The site on this target, an SDR family NAD(P)-dependent oxidoreductase from Paenibacillus, posed the problem of gripping a largely polar surface. Glutamines and charged side chains, which water solvates well, lay among scattered hydrophobic residues on helices, strands and loops. The binder, an antibody Fv, had to cover the nonpolar patches while replacing the hydrogen bonds of any water it displaced. All structures and binding outcomes described here were computed by a predictive model rather than measured.

Target sequence: MKNKVVIVTGAGTGLGKAVAIKLAEEGAQVVLVGRRKEKLQDVAQIIKNSGGQSLIIPADITDQDDVQRLRDQVLEQTGRIDVLINNAQGVQVRTSPFMI

Starting Fv: VH: EVQLVESGPALVKPTQTLTLTCSFSGFSLSDSYVRVSWIRQPPGKALEWLALILVSPDGDYITYSSSLKTRLTISKDTSKSQVVLTMTNMDPVDTATYYCARKGDVDTGFYSAFALWGRGTLVTVSS VL: QPVLTQPPSASGTPGQRVTISCSGSSSDIGLYYISWYQQVPGTAPKLLIYGDDNRPSGVPDRFSGSKSATSASLAISGLQSEDEADYYCAAVDYSSGSAIVFGGGTKLTVL

Predicted structure:
């Protein structure tokens, strides 16, 4: 996963949090997505303390305008999307850079 | 070796439209996910971001400064290795050095920063 | 629109350590990557720090960056006369639709 940009939805708690931390430990840049900014900040601090990299984008993935904004913001900030892990509706792994 | 060079008029009259060209070498717009921005700096003042174009196989993504978006258009010319900025209704307050810059992400993943800058071009808006 | 606030000036003597702060108008600066740029008068800006604390190749290790939840800092150790320049922080601002916001800049004087 080194230097890959991985989006994790539902990243603030539970399985999404655990997956995000693990991927960051493997060298990925993890984009933390969820509705509650404070929960995402907690996860980002854990990742930073372990030497990993993350980016926080609060978003509601059930809102198509928010999903479009999320894609646009990740591309603007990082220039790429390599993997999507959609934890908000069960864990799904997608490798298309534009499948959100 | 990667380079960006800005070109355009040194003098523009109020109300005229400014057209600036960023010419570059050492990379291609047909490469994946190239990001180029325009940034300006009025004399003695801070840097101000204007626009970004991301060029990708799946289409382009364009973002403008919210305060200036009605006056700005950014576009590309792949065959000429150029990015073009157009700014309408110029005013003396728009006098600035205009830079083009590329966000880095080429071979090592991603940057959130402008790794490569042109030398800038001064545009004076005066009657 | 968020504002990145920098002190307008800073100063130090050769060999000393200087820090330049960059704070947001809110407590959200910890959500963004911060970059730092050096601009020698009459020249284009040069990237010093990206991703909060990374140096690109060719930037001396006496330049370092750090970030907390509310502020970012650029530190210059072993201050040299050629470090006299303007320094800008920058961050991506998702809330205003602007891609990038620059701080107001800090003029560093080497005494």
């Amino acid at each position: 996963m080194k230097n890959k940009v991985v989006i994790v939805t539902g990243a603030g708690t539970g399985l999404g949090k655990a997956v995000a931390i693990k991927l960051a430990e493997e060298g990925a840049q993890v984009v933390l997505v969820g509705r509650r900014k404070e929960k995402l900040q907690d996860v980002a601090q854990i990742i930073k303390n372990s030497g990993g990299q993350s980016l926080i984008i609060p978003a509601d993935i059930t809102d198509q305008d928010d999903v479009q904004r999320l894609r646009d913001q990740v591309l603007e900030q990082t220039g790429r999307i390599d993997v999507l892990i959609n934890n908000a509706q069960g864990v799904q792994v997608r490798t298309s850079p534009f499948m959100i | 070796e990667v380079q960006l060079v800005e070109s355009g008029p040194a003098l523009v009259k109020p109300t005229q439209t400014l057209t600036l060209t960023c010419s570059f070498s050492g990379f291609s717009l047909s490469d994946s996910y190239v990001r180029v921005s325009w940034i300006r700096q009025p004399p003695g003042k801070a840097l101000e971001w204007l626009a970004l174009i991301l060029v990708s196989p799946d289409g382009d993504y364009i973002t403008y400064s919210s305060s200036l978006k009605t006056r700005l258009t950014i576009s590309k010319d792949t065959s000429k290795s150029q990015v073009v900025l157009t700014m309408t209704n110029m005013d003396p307050v728009d006098t600035a050095t205009y830079y083009c810059a590329r966000k880095g992400d080429v071979d090592t993943g991603f940057y959130s920063a402008f790794a490569l800058w042109g030398r800038g071009t001064l545009v004076t808006v005066s009657s | 629109q968020p504002v990145l606030t920098q002190p307008p000036s800073a100063s130090g003597t050769p060999g000393q350590r200087v820090t330049i702060s960059c704070s947001g108008s809110s407590s959200d600066i910890g959500l963004y990557y911060i970059s730092w740029y050096q601009q020698v008068p009459g020249t284009a800006p040069k990237l010093l720090i990206y991703g909060d604390d990374n140096r690109p190749s060719g930037v001396p290790d006496r330049f370092s960056g750090s970030k907390s939840a509310t502020s970012a800092s650029l530190a210059i150790s072993g201050l040299q006369s050629e470090d006299e320049a303007d320094y800008y922080c920058a961050a991506v601002d998702y809330s205003s639709g602007s891609a990038i916001v620059f701080g107001g800049g800090t003029k560093l004087t080497v005494l």

Residues are numbered sequentially along each chain, not by an antibody scheme. Antibody residues are marked heavy or light, and unmarked residues belong to the target. Each mutant was made from and compared with the template, the best design up to that point.

## Mutant 1

Heavy Y33W/light Y94Q was predicted to bind more weakly than the starting design. Heavy Tyr33 had rested against Gly79 and Phe98, while light Tyr94 had contacted Leu55 and hydrogen-bonded to Gln73 and Gln77. The mutant could not be placed reliably on the target, so its contacts were unknown, and neither swap could be singled out.

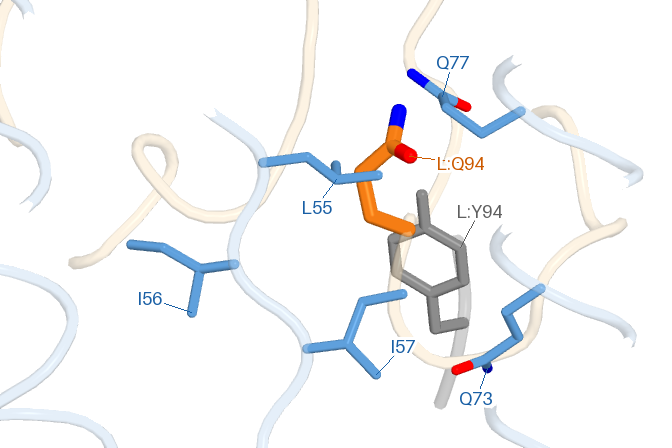
Light Y94Q overlaid on the template's pose near Leu55, Gln73 and Gln77, with the old side chain gray, the new one orange and target residues blue. These views use one predicted model apiece and draw its polar contacts as dashes; the text goes by what most predictions agree on, which may be fewer bonds.

## Mutant 2

Heavy Y33K/S112N gave a predicted loss. The swaps removed the ring beside Gly79 and Phe98 and replaced a serine that had hydrogen-bonded to the side chain and backbone of Gln77. The modelled pose was too uncertain to show what either new residue did.

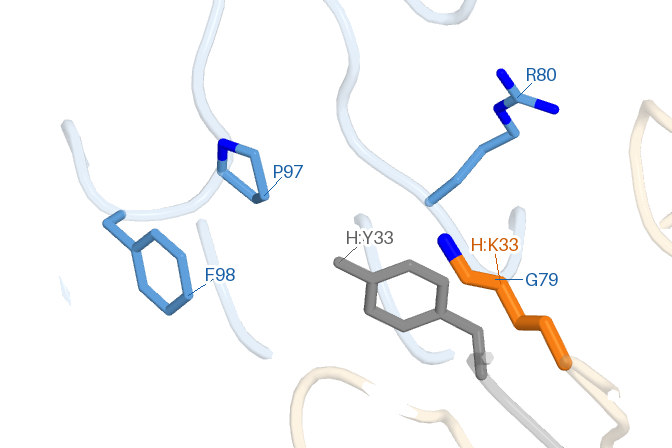
Heavy Y33K with Gly79, Arg80, Pro97 and Phe98.

## Mutant 3

Light D28E was predicted to be neutral. Both aspartate and glutamate at this CDR-L1 position formed a salt bridge with Lys37, suggesting that the flexible lysine accommodated the extra methylene. A hydrogen bond appeared between heavy Tyr111 and Gln53 without evident benefit, and the swap was not kept.

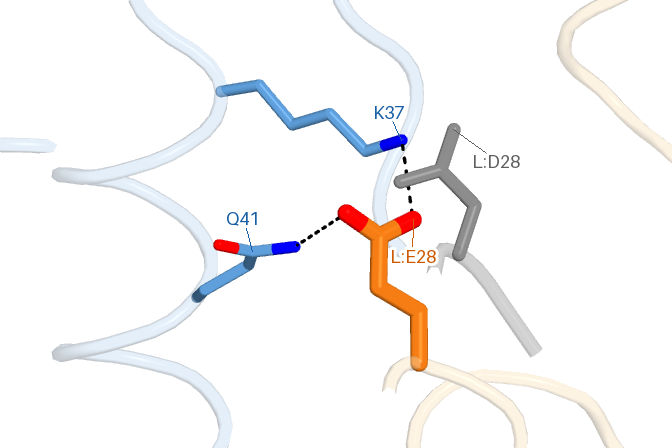
Light D28E with Lys37 and Gln41.

## Mutant 4

Light V92P was predicted to bind far more tightly and became the template. Proline lay against Gln77 just as valine had, but the pose shifted. Heavy Leu54, Asp58 and Tyr61 gained contact with Gly79, Pro97 and Leu75, respectively, while Glu76 lost its contact with heavy Leu52 and its salt bridge with heavy Lys103. Proline restricts the backbone and may have shaped CDR-L3 so that the Fv seated better, with the new packing outweighing the lost charge pair.

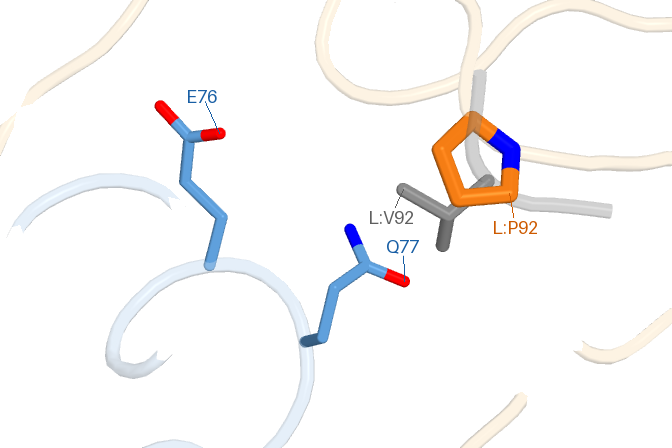
Light V92P with Glu76 and Gln77.

## Mutant 5

With heavy Y33V, predicted affinity was lower. In the new template this CDR-H1 tyrosine lay against Arg80, whereas valine made no lasting contact. Heavy Asp58 also parted from Pro97 and Phe98, and heavy Thr63 from Glu76. The ring probably supplied reach and helped to position the neighboring loop.

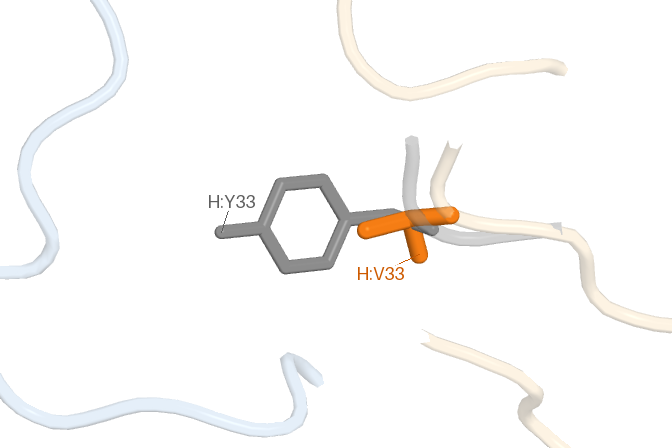
Heavy Y33V, with the template overlaid on the mutant's pose.

## Mutant 6

Heavy Y111W/light Y32F produced a predicted gain, and both swaps were carried forward. In CDR-H3, heavy Tyr111 had rested on Gln53; tryptophan hydrogen-bonded to it and extended over Gln77 and Thr78. Light Tyr32 had only grazed Ile56 and Gln73, whereas phenylalanine settled against Leu55 and Gln77. Heavy Phe110 meanwhile lost its contacts with Gln29 and Gln53. An indole offers a broad face and a hydrogen-bond donor, and a phenyl ring suits leucine, so either swap or both could have contributed.

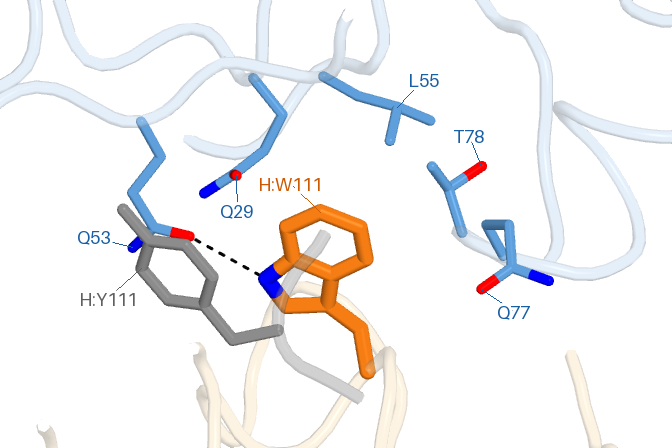
Heavy Y111W near Gln53, Gln77 and Thr78, with the template overlaid on the mutant's pose.

## Mutant 7

Heavy R35H was predicted to destabilize the complex. The CDR-H1 arginine had hydrogen-bonded to the backbone of Glu76 and Gln77, near the end of a helix, and lain against Thr78 and Gly79. The shorter histidine only brushed this region. Contacts of heavy Trp111 with Gln77 and light Phe32 with Leu55 also disappeared, and new hydrogen bonds elsewhere, to Asn3 and Gln29, evidently did not compensate.

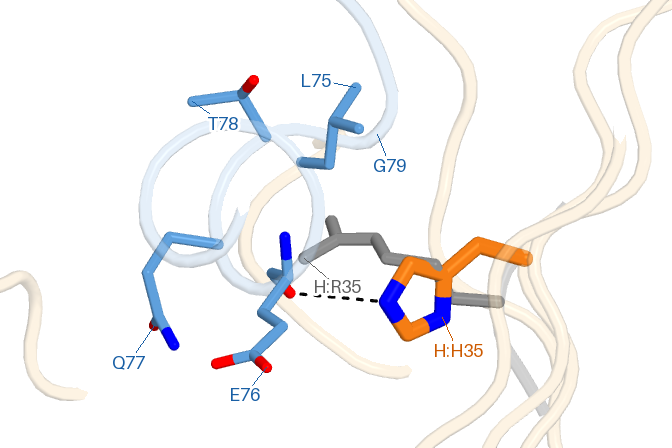
Heavy R35H with the stretch from Leu75 to Gly79.

## Mutant 8

Heavy R35T left predicted affinity about the same and was not adopted. Threonine also gave up the arginine's hydrogen bonds, scarcely reaching Gly79, and light Phe32 again left Leu55. Those losses alone therefore could not explain the histidine result. A new bond from the heavy Asp107 backbone to Asn3 and packing of light Tyr94 against Gln77 may have compensated, or threonine may have fitted more easily than a rigid ring.

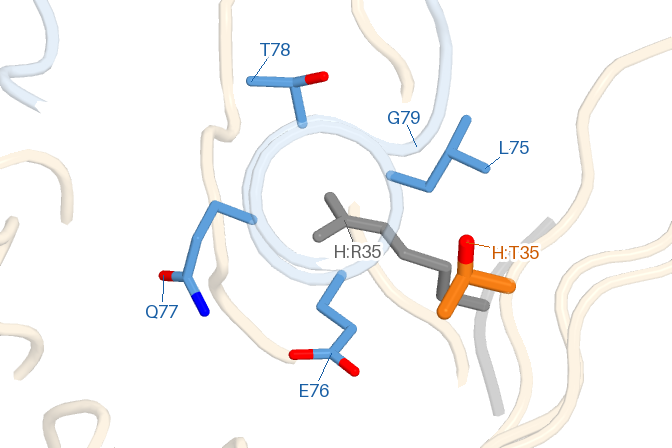
Heavy R35T with the stretch from Leu75 to Gly79.

## Mutant 9

Heavy Y33G/light F32Y was predicted to be deleterious. Glycine gave up the packing against Arg80, although heavy Ser32 gained a hydrogen bond to that residue. The restored light Tyr32 touched Gln77 but not Leu55, and heavy Trp111 lost Gln77. The result agreed with mutants 5 and 6 but did not separate the two swaps.

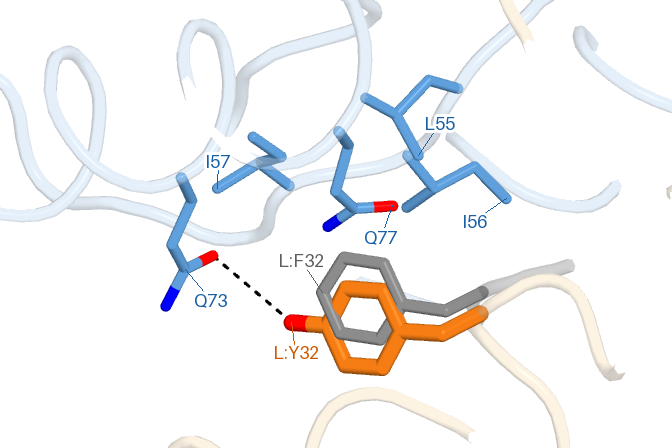
Light F32Y with Leu55, Ile56, Gln73 and Gln77.

## Mutant 10

Heavy S56D/D58P brought a large predicted loss. Neither serine nor aspartate at heavy position 56 engaged the target consistently, and proline lost the contact that heavy Asp58 had made with Pro97. Heavy Thr63 gained a hydrogen bond to Glu76. These small changes did not explain the size of the loss; the proline or the relocated charge may have disturbed CDR-H2.

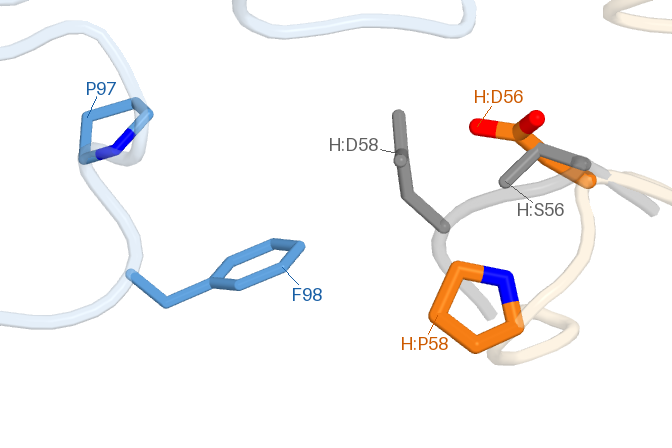
Heavy S56D/D58P with Pro97 and Phe98.

## Mutant 11

Heavy S112Y was predicted to make little difference, and the template was retained. Serine by now only skimmed Gln77, whereas tyrosine covered Gln77 and Thr78 and hydrogen-bonded to Gln29. However, the adjacent heavy Trp111 lost its contact with Gln77. The two rings may have competed for one patch, exchanging contacts without a net benefit.

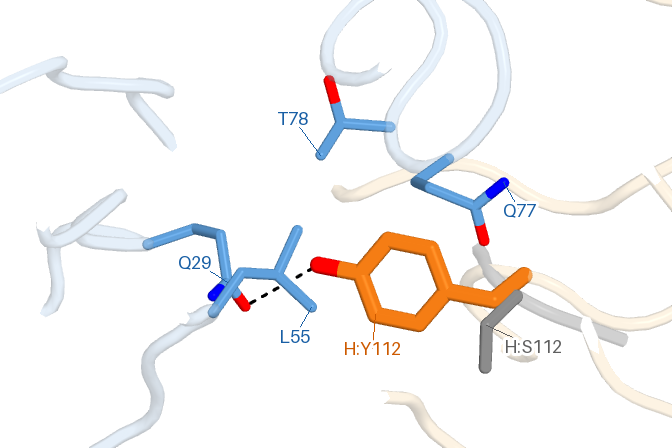
Heavy S112Y with Gln29, Leu55, Gln77 and Thr78.

## Mutant 12

Heavy D107S/F110E was predicted to stabilize the complex and became the template. Heavy Ser107 sat against Asn3, which aspartate had hardly reached, and heavy Val106 gained contact with Thr78. Neither phenylalanine nor glutamate at heavy position 110 held a stable contact. A small neutral residue may have let CDR-H3 approach more closely, and glutamate may have suited solvent better than an idle ring, but neither swap was tested alone.

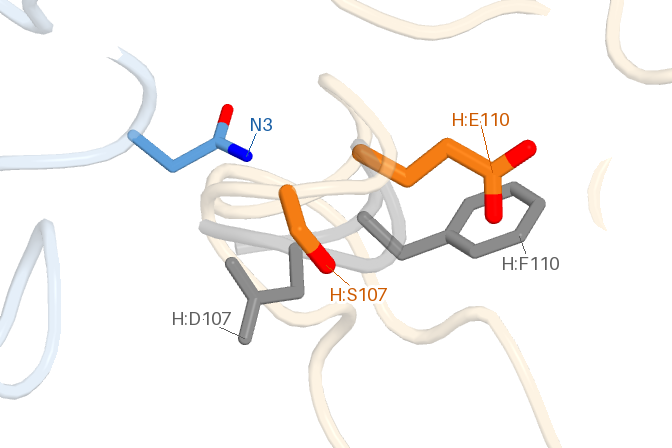
Heavy D107S/F110E with Asn3.

## Mutant 13

Heavy Y33G/light Y33T was predicted to bind more weakly. The heavy-chain contact with Arg80 was again lost. Light Tyr33 had leaned on Gln53 and hydrogen-bonded to the Ser54 backbone, whereas threonine, despite its hydroxyl, seemed too short to do either. Heavy-chain contacts with Pro97, Asn3 and Gln53 also vanished, although heavy Lys103 gained a bond to the Glu76 backbone. The cost could not be assigned to one tyrosine.

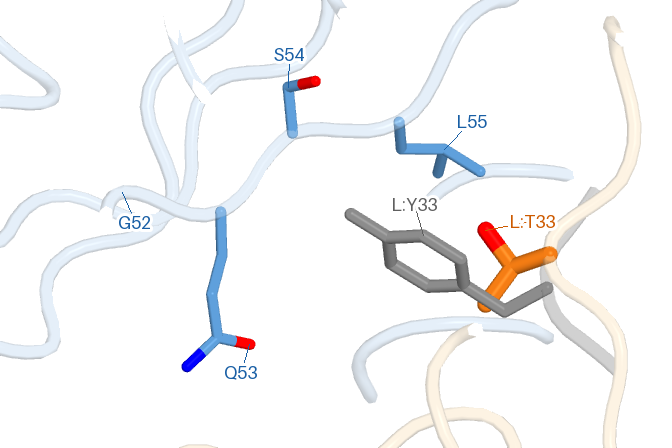
Light Y33T with Gly52, Gln53, Ser54 and Leu55.

## Mutant 14

The predicted effect of heavy V106T was neutral, and valine was kept. This CDR-H3 valine had contacted Gln29 and Thr78. Threonine, similar in shape, stayed on Gln29 and traded Thr78 for packing against Asn3 and a hydrogen bond to its backbone. Heavy Ser107 lost Asn3 in turn, so the changes plausibly cancelled.

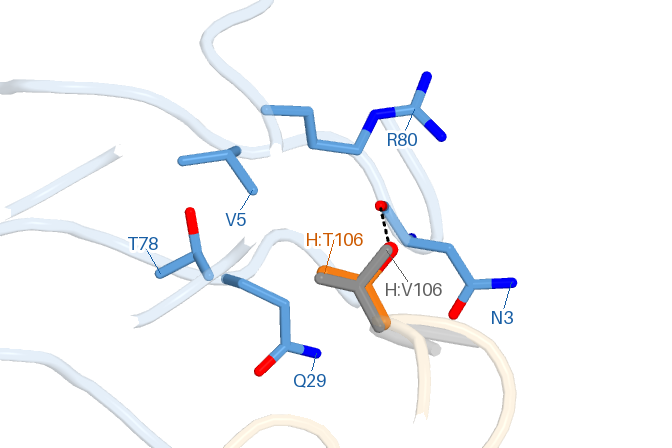
Heavy V106T with Asn3, Gln29 and Thr78.

## Mutant 15

For heavy V106H/light Y94Q, predicted affinity was far lower. Histidine hydrogen-bonded to Gln29 and the Thr78 backbone and reached Arg80. Light Gln94, however, kept neither the tyrosine's packing against Gln73 nor its hydrogen bonds to Glu76 and Gln77. Heavy Arg35, Ser107 and Gly109 also lost their links to Glu76, Asn3 and Gln53, respectively. Removal of light Tyr94 was a plausible cause, as in mutant 1, but the bulkier histidine could also have displaced CDR-H3.

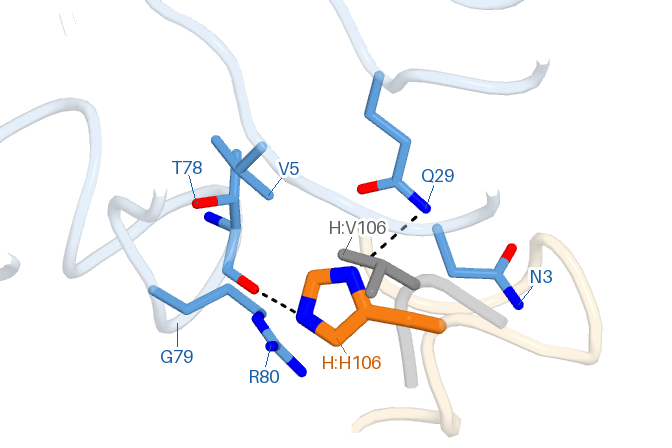
Heavy V106H with Asn3, Gln29, Thr78 and Arg80.

## Mutant 16

Heavy Y61T resulted in a predicted loss. The CDR-H2 tyrosine had lain along the helix at Asp72, Leu75 and Glu76 and hydrogen-bonded to Glu76, whereas threonine made only glancing contact with Leu75. Heavy Asp58 lost Pro97 and heavy Ser107 lost Asn3. A new bond from heavy Thr63 to Glu76 and added packing by heavy Val106 apparently could not replace a ring spanning a helical turn.

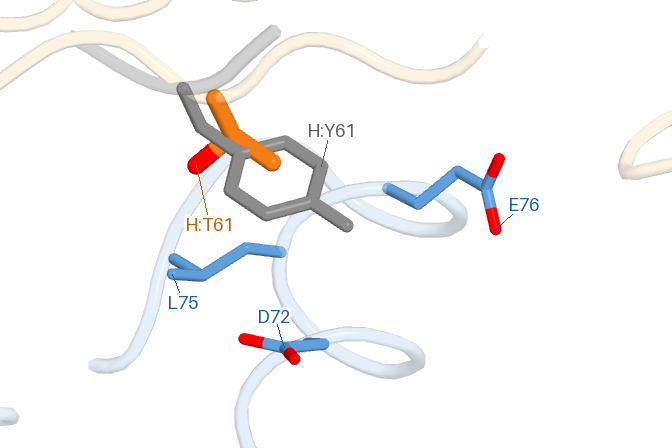
Heavy Y61T with Asp72, Leu75 and Glu76.

## The resulting design

The best design was mutant 12, which combined heavy D107S/F110E/Y111W with light Y32F/V92P. It was predicted to bind far more tightly than the starting Fv, and its interface was modelled with confidence.

Final Fv: VH: EVQLVESGPALVKPTQTLTLTCSFSGFSLSDSYVRVSWIRQPPGKALEWLALILVSPDGDYITYSSSLKTRLTISKDTSKSQVVLTMTNMDPVDTATYYCARKGDVSTGEWSAFALWGRGTLVTVSS VL: QPVLTQPPSASGTPGQRVTISCSGSSSDIGLFYISWYQQVPGTAPKLLIYGDDNRPSGVPDRFSGSKSATSASLAISGLQSEDEADYYCAAPDYSSGSAIVFGGGTKLTVL

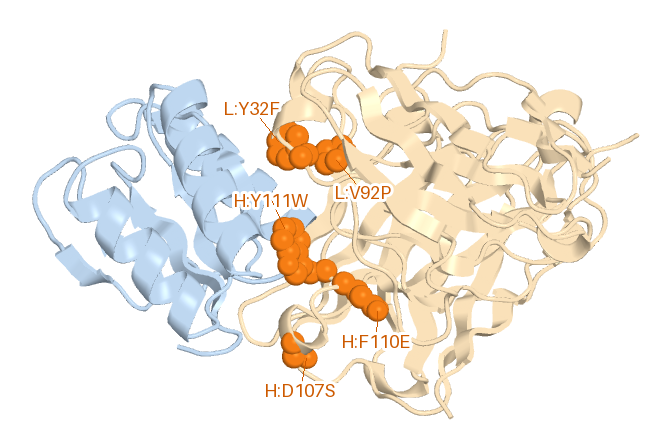
The whole final complex, with the target pale blue, the binder pale orange and the side chains that differ from the start as orange spheres.

The predictions favored aromatic side chains around the helix from Asp72 to Thr78 and the nearby strand and loops, most of them able to pack and hydrogen-bond at once. Single swaps supported tyrosine at heavy 61 along the helix and at heavy 33 against Arg80. Paired swaps pointed less directly to light Tyr94 at Gln73, Glu76 and Gln77, light Tyr33 at Gln53 and Ser54, light Phe32 at Leu55, and heavy Trp111 bridging Gln29, Gln53 and the helix end.

Around these rings, the predictions strongly favored proline at light 92, probably for loop shape, and preferred a small neutral residue at heavy 107 together with glutamate at heavy 110. They tolerated either acid at light 28, arginine or threonine at heavy 35, valine or threonine at heavy 106, and serine or tyrosine at heavy 112. They disfavored shortening the interface tyrosines, histidine at heavy 35, and the heavy S56D/D58P and heavy V106H/light Y94Q pairs. Extra hydrogen bonds alone were a poor guide on this polar surface, since they often came at the expense of existing contacts and brought no predicted gain.